# A helical minibinder against a secreted actinomycete protein

The target is a secreted protein from actinomycetes, possibly shown here as a single domain.

Target sequence: MRKVTRLRRLGLVSAAVALGLATTPVAAYADGYDTPRSATVDGAGSTYAAGKAAAEQRARAAVLAVGHDCTPGQYDTFLTYMSPGGGTWVFRSTHQAMCVD

The starting binder has 78 residues and meets the target through three helices and a loop.

Starting sequence: DDEFLKNDILSMTESQLKKDKETLKKHAKENEQVRQFIKRLARILSDKKEVEKRISNYSPEHRKLYFEFIDWLEKESQ

Predicted starting complex, target first:
């Protein structure tokens, strides 16, 4: 019986922090969430909760577009229909957030 | 599980409540899993005193929509 704790190697990088260059330009934009972005996307799941989460996750992904940084924002999400067998719960989610461009 | 669902349902906005009710109504007659979900919701929201306490800080119109929804669930579950 041997419990080997695999510690994550966190040989991480203080250099990335020193490159806080990421932070300097980002700090200039930390309060610069000025660009409204919105997306409306459908999502589906095998339960009510799973379908709702799927729609919201997909709407967030659509707002974030590659490389964008955005506030957590808001979601307006509602059930739109059910498959006849009831195995699929489909939601539509509109996500709105303020983003840095 | 049922407690998580109860909390999720009791957190809906007025708009979400109206829309989800209408969709459930549209599918209730032809979809057995929707009917079973409606029965489940009726059961988990059956303690009207608990519901009243949990939504007591909502607006009068919001609370009215909740009790209309619960009454509809009970009727449909019969």

The target's site comprises a helix bearing Tyr48, Ala49 and Lys52, a strand from Tyr75 to Met82, a loop from Ser83 to Gly86, and the strand residue Trp89. All structures and binding outcomes here are computed, and none comes from an experiment. Each step is compared with the parent, the best design up to that point.

## The two ends of the site

The first step puts arginine in place of the binder's Phe4, which has no stable target contact, and asparagine in place of Gln33, which rests on the target's Gly86. Predicted affinity rises, and both edits are carried forward. The binder shifts, Arg4 finds no lasting partner and Asn33 stays against Gly86, while His27 loses its hydrogen bond to the target's Met82 backbone. Neither edit can be credited alone.

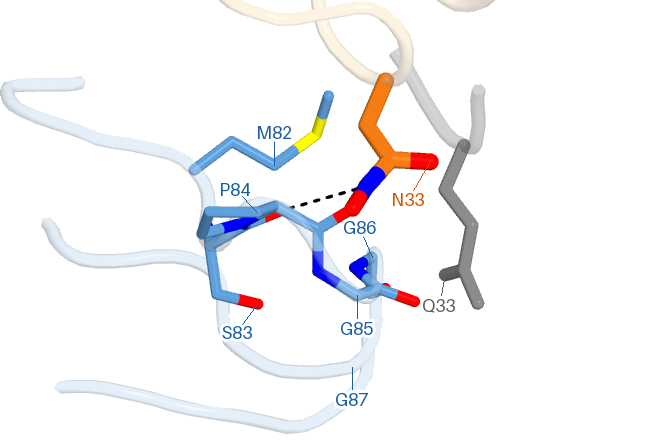
Asparagine in place of Gln33 beside target residues Met82 to Gly87, with the old side chain gray, the new one orange and the target blue. The close-ups each come from a single predicted structure, whose polar contacts are dashed; a bond that most other predictions lack is treated as absent in the text.

Next come arginine in place of the binder's Asp8, here only grazing the target's Ala49, and valine in place of Asn31, which brushes Met82, Ser83 and Pro84. The pair is predicted to be very harmful, and the parent stays. No reliable pose emerges. Arginine might repel the target's Lys52, Asp8's salt-bridge partner in the starting design, but the two effects cannot be separated.

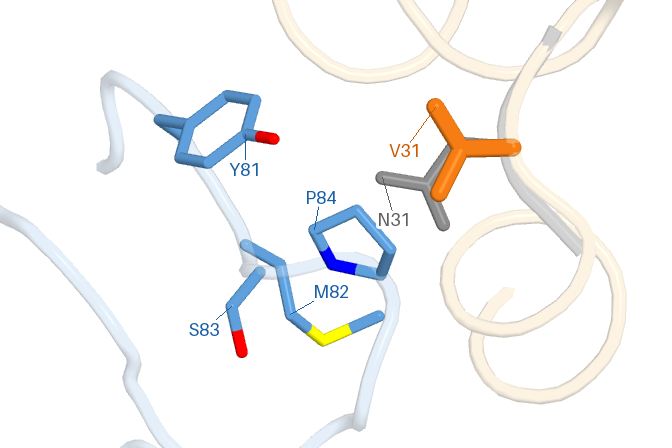
Valine in place of Asn31, overlaid on the parent's pose near target residues Tyr81 to Pro84.

Threonine is tried in place of Asp20 in the binder's second helix, which hydrogen-bonds to the target's Tyr48 and Leu79 backbone. This design is predicted to bind more tightly and becomes the parent. Thr20 only skims Phe78 and Leu79, while the binder's Gln16 gains a hydrogen bond to the target's Thr77 backbone. Removing a charge from beside hydrophobic residues may be worth more than the lost bonds.

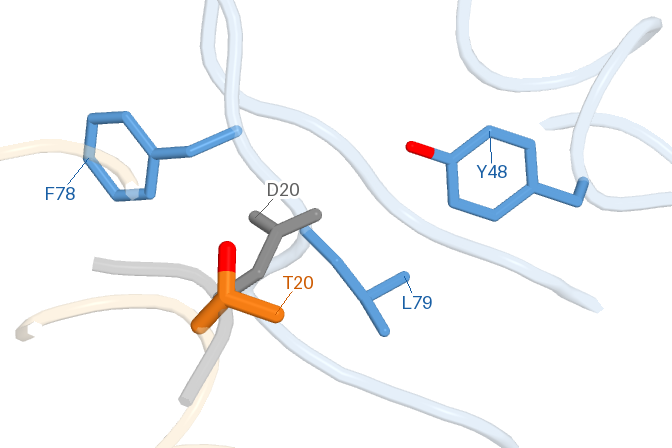
Threonine in place of Asp20, with the target's Tyr48, Phe78 and Leu79.

## The target's loop and helix

The binder's Asn33 now hydrogen-bonds to the backbone of the target's Pro84 and Gly85 and lies against Gly86. With leucine in its place, predicted affinity falls sharply, and the edit is dropped. Leu33 keeps only the Gly86 contact, and the binder's Asn31 leaves Pro84. Leucine may fit this glycine-rich turn poorly.

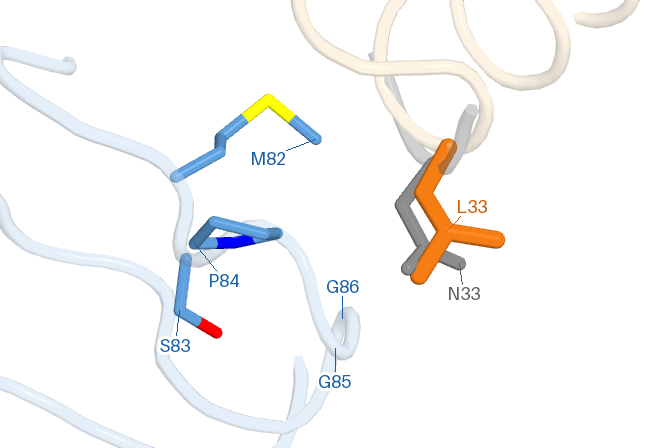
Leucine in place of Asn33, with target residues Met82 to Gly86.

In the binder's first helix, asparagine goes in place of Leu5, which sits against the target's Tyr48. The edit is predicted to be strongly deleterious, so leucine stays. Asn5 makes only glancing contact with Tyr48 and Ala49, although the binder's Arg4 settles on Ala49. A polar amide is probably a poor cover for the aromatic ring.

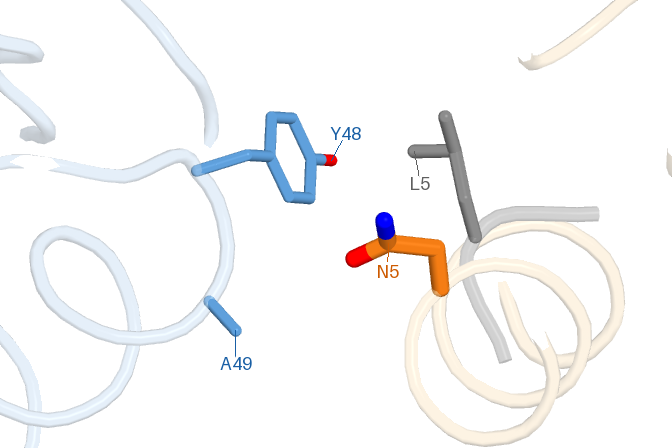
Asparagine in place of Leu5, with the target's Tyr48 and Ala49.

Valine is then tested in place of the binder's Asn33, with its hydrogen bonds to Pro84 and Gly85 and its contact with Gly86. The edit is predicted to be neutral and is not adopted. Val33 nestles against all three target residues without hydrogen bonds. Compact packing can apparently replace them, which suggests that leucine's problem is size or shape.

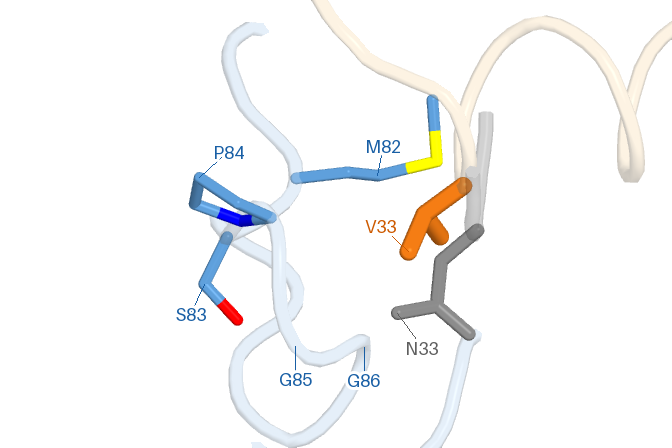
Valine in place of Asn33, with target residues Met82 to Gly86.

The following step sets tyrosine in place of the binder's Asp8, which forms a salt bridge with the target's Lys52 in this parent. Predicted affinity is far lower, and aspartate is retained. The model cannot place the variant with confidence, so its contacts are unknown. Lost charge pairing and added bulk are both plausible causes.

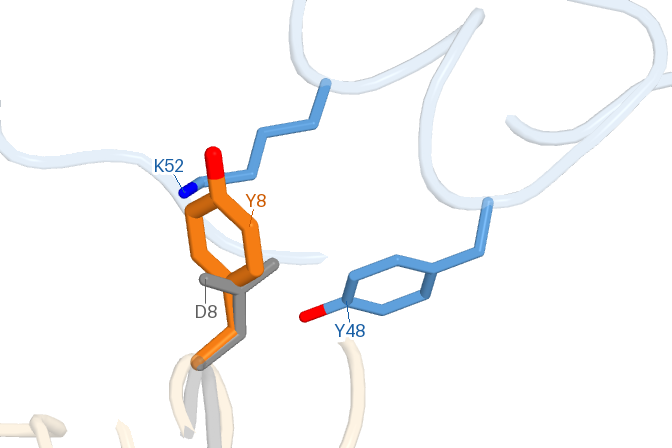
Tyrosine in place of Asp8, overlaid on the parent's pose beside the target's Tyr48 and Lys52.

## Along the target's strand

The binder's Thr23 hydrogen-bonds to the target's Leu79 backbone and packs against Leu79 and Thr80. A variant with valine in its place is predicted to bind much more weakly and is set aside. The packing survives, but the hydrogen bond goes, as do several contacts from the binder's Asn31 and Asn33 to the target's loop. Because valine is nearly threonine's shape, the hydroxyl is the likely difference.

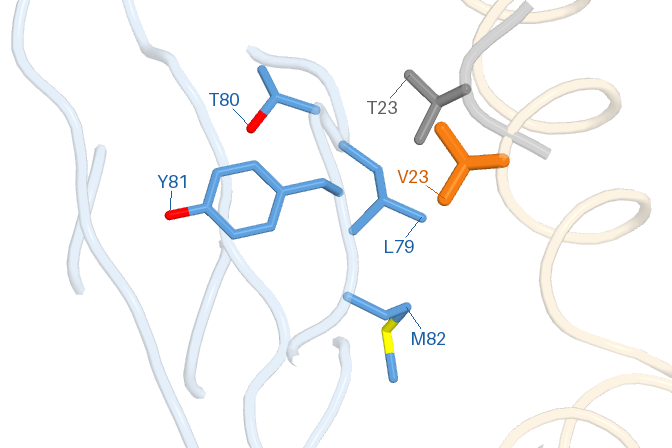
Valine in place of Thr23, with target residues Leu79 to Met82.

Arginine is next put in place of the binder's Lys19, which lies across the target's Phe78. Predicted affinity falls, so lysine remains. Arg19 keeps both the positive charge and the Phe78 contact, leaving the loss unexplained.

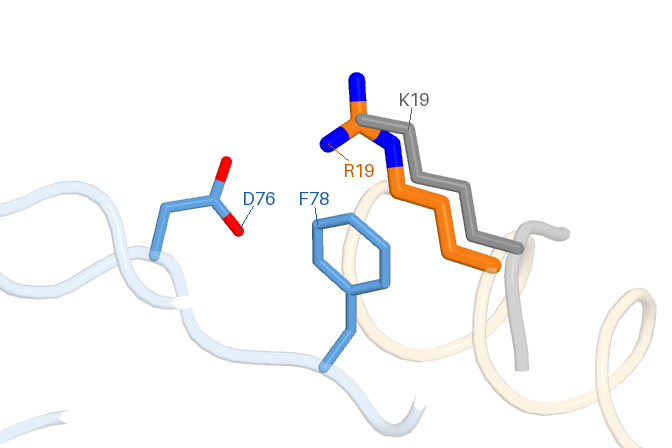
Arginine in place of Lys19, with the target's Asp76 and Phe78.

## Around Tyr48 and Met82

Phenylalanine returns in place of the binder's Arg4, which just reaches the target's Ala49. Predicted affinity is much higher, and this becomes the parent. Phe4 now packs against Tyr48 and Ala49, and the binder's Lys19 gains a salt bridge with the target's Asp76, although His27 and Asn31 give up contacts with Tyr81, Ser83 and Pro84. The ring, idle in the starting design, probably covers a hydrophobic patch in this pose. An edit accepted as half of a pair can thus be worth retesting alone.

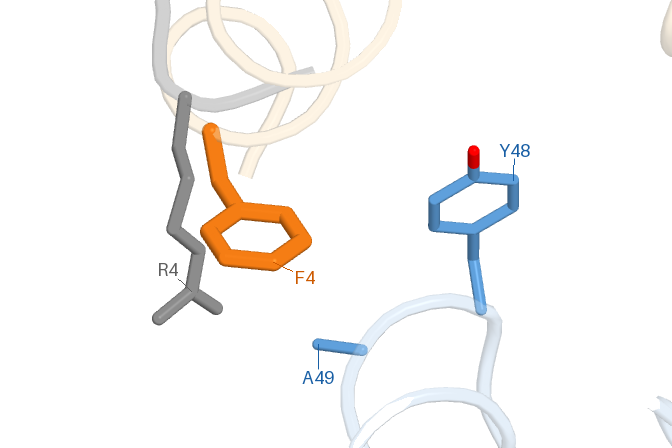
Phenylalanine in place of Arg4, with the target's Tyr48 and Ala49.

The binder's His27 now makes only light contact with the target's Thr80 and Tyr81. Glutamine in its place is predicted to be harmless, but with no gain it is not kept. Gln27 rests on Tyr81 and hydrogen-bonds to the Met82 backbone, while the binder's Asn31 bonds to the Ser83 backbone. Exposed hydrogen bonds like these may merely replace bonds to water.

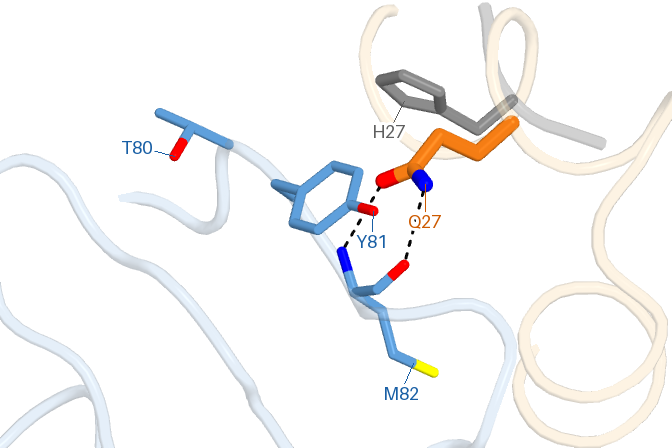
Glutamine in place of His27, with target residues Thr80 to Met82.

One step combines tryptophan in place of the binder's Gln16, which hydrogen-bonds to the target's Thr77 backbone, with leucine in place of Val34, which touches Met82. Predicted affinity falls steeply, and both edits are discarded. No dependable pose is found. Either larger side chain could crowd the interface.

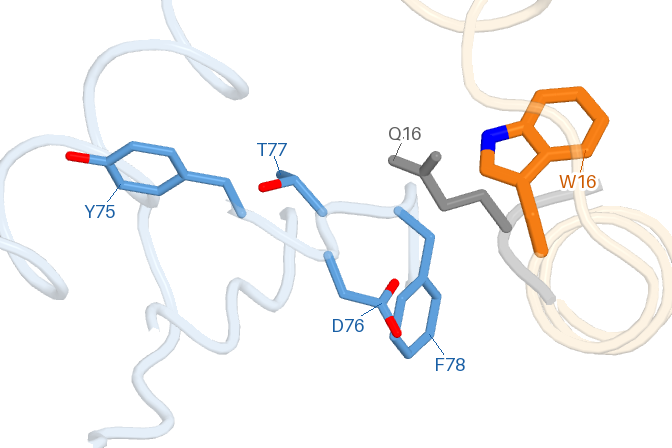
Tryptophan in place of Gln16, overlaid on the parent's pose near target residues Tyr75 to Phe78.

Another pairs aspartate in place of the binder's Leu5, which contacts the target's Tyr48, with lysine in place of Phe37, which fits against Tyr48, Met82 and Trp89. The combination is predicted to be highly deleterious, and the parent stands. Asp5 merely grazes Ala49. Lys37 leaves Tyr48, touches Met82 and Trp89, and hydrogen-bonds to the Gly86 backbone. Nearby contacts rearrange, and the salt bridge from Lys19 to Asp76 is lost. Charges probably suit this hydrophobic patch badly, though each edit's share is unknown.

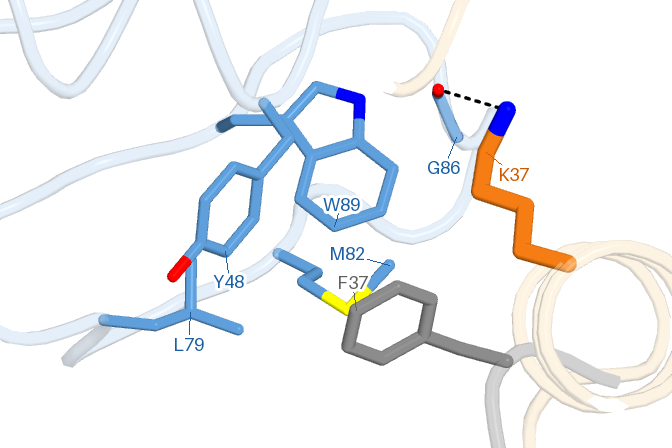
Lysine in place of Phe37, with the target's Tyr48, Leu79, Met82, Gly86 and Trp89.

Leucine then goes in place of the binder's Phe4, which covers the target's Tyr48 and Ala49. Predicted affinity is lower, so phenylalanine stays. Leu4 holds no persistent target contact, suggesting that hydrophobicity is insufficient without the ring's reach or flat face.

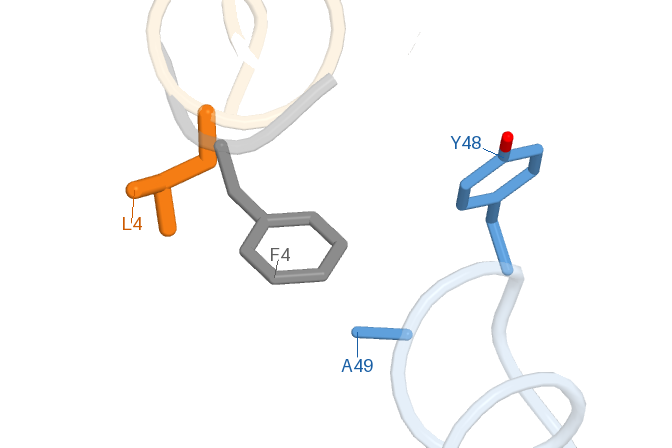
Leucine in place of Phe4, with the target's Tyr48 and Ala49.

## The strand and its flanks

Tryptophan is tried in place of the binder's Thr23, which touches the target's Leu79 and Thr80 and bonds to the Leu79 backbone. The edit is predicted to be very harmful and is dropped. Trp23 spreads from Leu79 to Met82 and hydrogen-bonds to the Thr80 backbone instead. As with valine, the bond to Leu79 is missing, and broader contact does not seem to compensate.

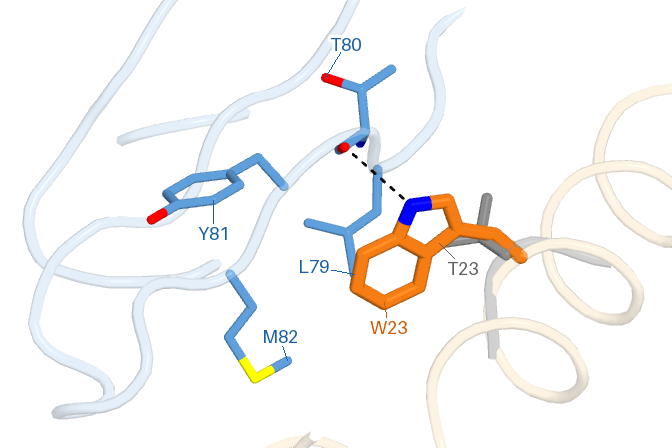
Tryptophan in place of Thr23 beside target residues Leu79 to Met82, with the parent overlaid on the new pose.

The binder's Phe37 lies among the target's Tyr48, Met82 and Trp89. With tyrosine in its place, the design is predicted to bind more weakly, and the parent is kept. Tyr37 has the same partners, and the binder's Asn31 and Asn33 even add loop contacts. The contacts do not explain the loss, though burying a hydroxyl may be costly.

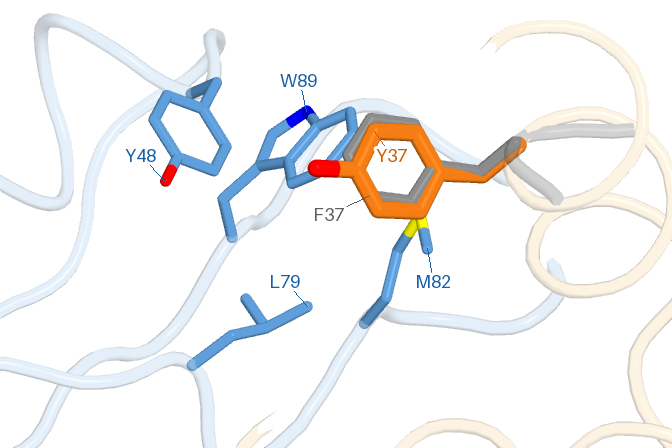
Tyrosine in place of Phe37, with the target's Tyr48, Leu79, Met82 and Trp89.

Glutamate in place of the binder's Gln16, the partner of the target's Thr77 backbone, comes together with isoleucine in place of Leu24, which brushes Leu79. Predicted affinity is far lower, and neither edit is kept. The binder docks differently, with Glu16 at Pro84 and Ile24 at Met82. Either edit could have upset its alignment along the strand.

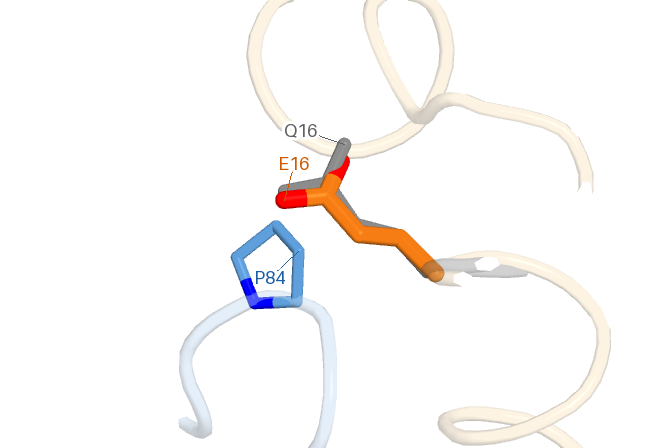
Glutamate in place of Gln16 near the target's Pro84, with the parent overlaid on the new pose.

Glycine is put in place of the binder's Phe4, which packs against the target's Tyr48 and Ala49. The edit is predicted to be deleterious and is not adopted. Gly4 has no stable contact, much like leucine, again pointing to the value of the ring.

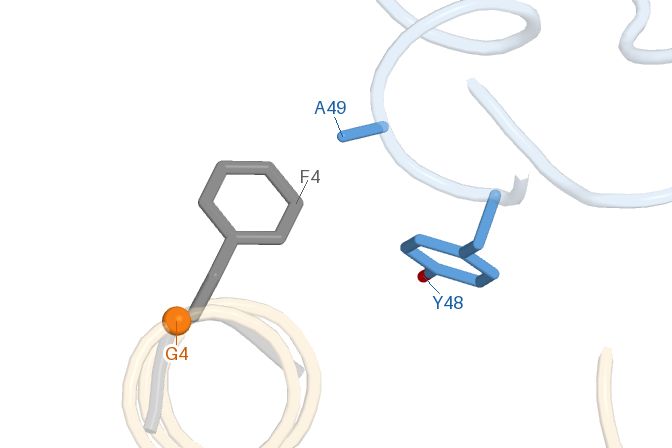
Glycine in place of Phe4, with the target's Tyr48 and Ala49.

In the binder's loop, leucine goes in place of Asn31, which here hydrogen-bonds to the target's Met82 backbone. Predicted affinity is about the same, so the parent stays. Leu31 leans on Pro84, the binder's His27 meets Tyr81, and Asn33 moves its hydrogen bond from the Pro84 backbone to that of Ser83. This edge seems able to trade polar contacts for packing.

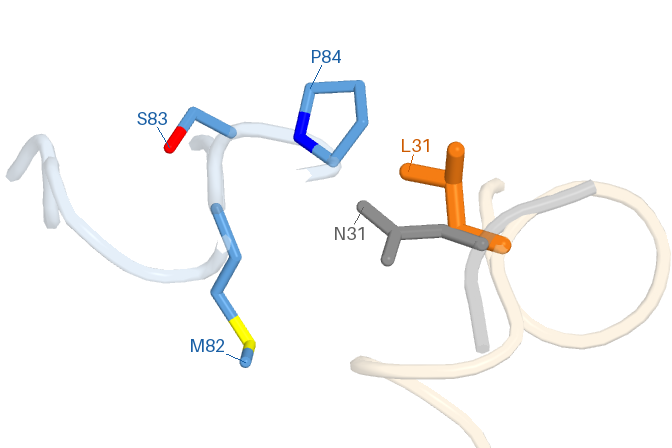
Leucine in place of Asn31, with target residues Met82 to Pro84.

## What the target wants

The best design differs from the start by threonine in place of Asp20 and asparagine in place of Gln33, with Phe4 restored. It is predicted to bind much more tightly than the start, through a confidently modelled interface.

Final sequence: DDEFLKNDILSMTESQLKKTKETLKKHAKENENVRQFIKRLARILSDKKEVEKRISNYSPEHRKLYFEFIDWLEKESQ

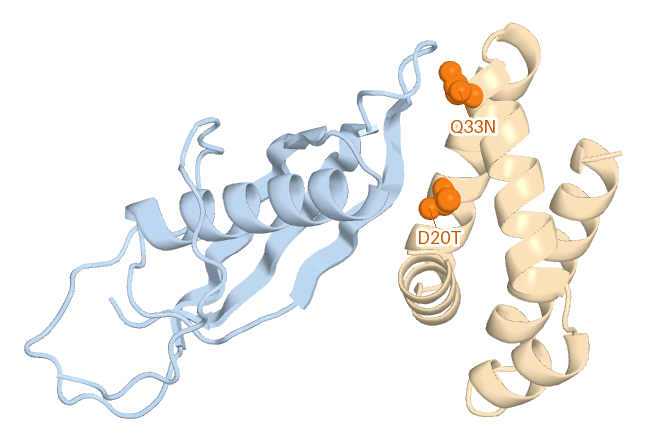
The final complex, with the target pale blue, the binder pale orange and the side chains that differ from the start as orange spheres.

The predictions favor hydrophobic cover for the target's Tyr48 and its neighbors: phenylalanine at binder position 4, leucine at 5, and phenylalanine at 37, which also meets Met82 and Trp89. Beside these, they favor aspartate at 8, paired with the target's Lys52.

Along the target's strand, they favor threonine at binder position 23 for its bond to the Leu79 backbone, lysine at 19 by Asp76 and Phe78, and threonine over aspartate at 20. The binder's Gln16 and Val34 also contact this strand, but neither is tested alone. Near the target's loop there is more latitude: histidine or glutamine at binder position 27, asparagine or leucine at 31, and a compact asparagine or valine at 33.

The predictions argue against polar substitutes at binder positions 5 and 37, removing the ring at 4 in this pose, bulky replacements at 8, 23 and 33, and even the conservative edits of arginine in place of Lys19 and valine in place of Thr23.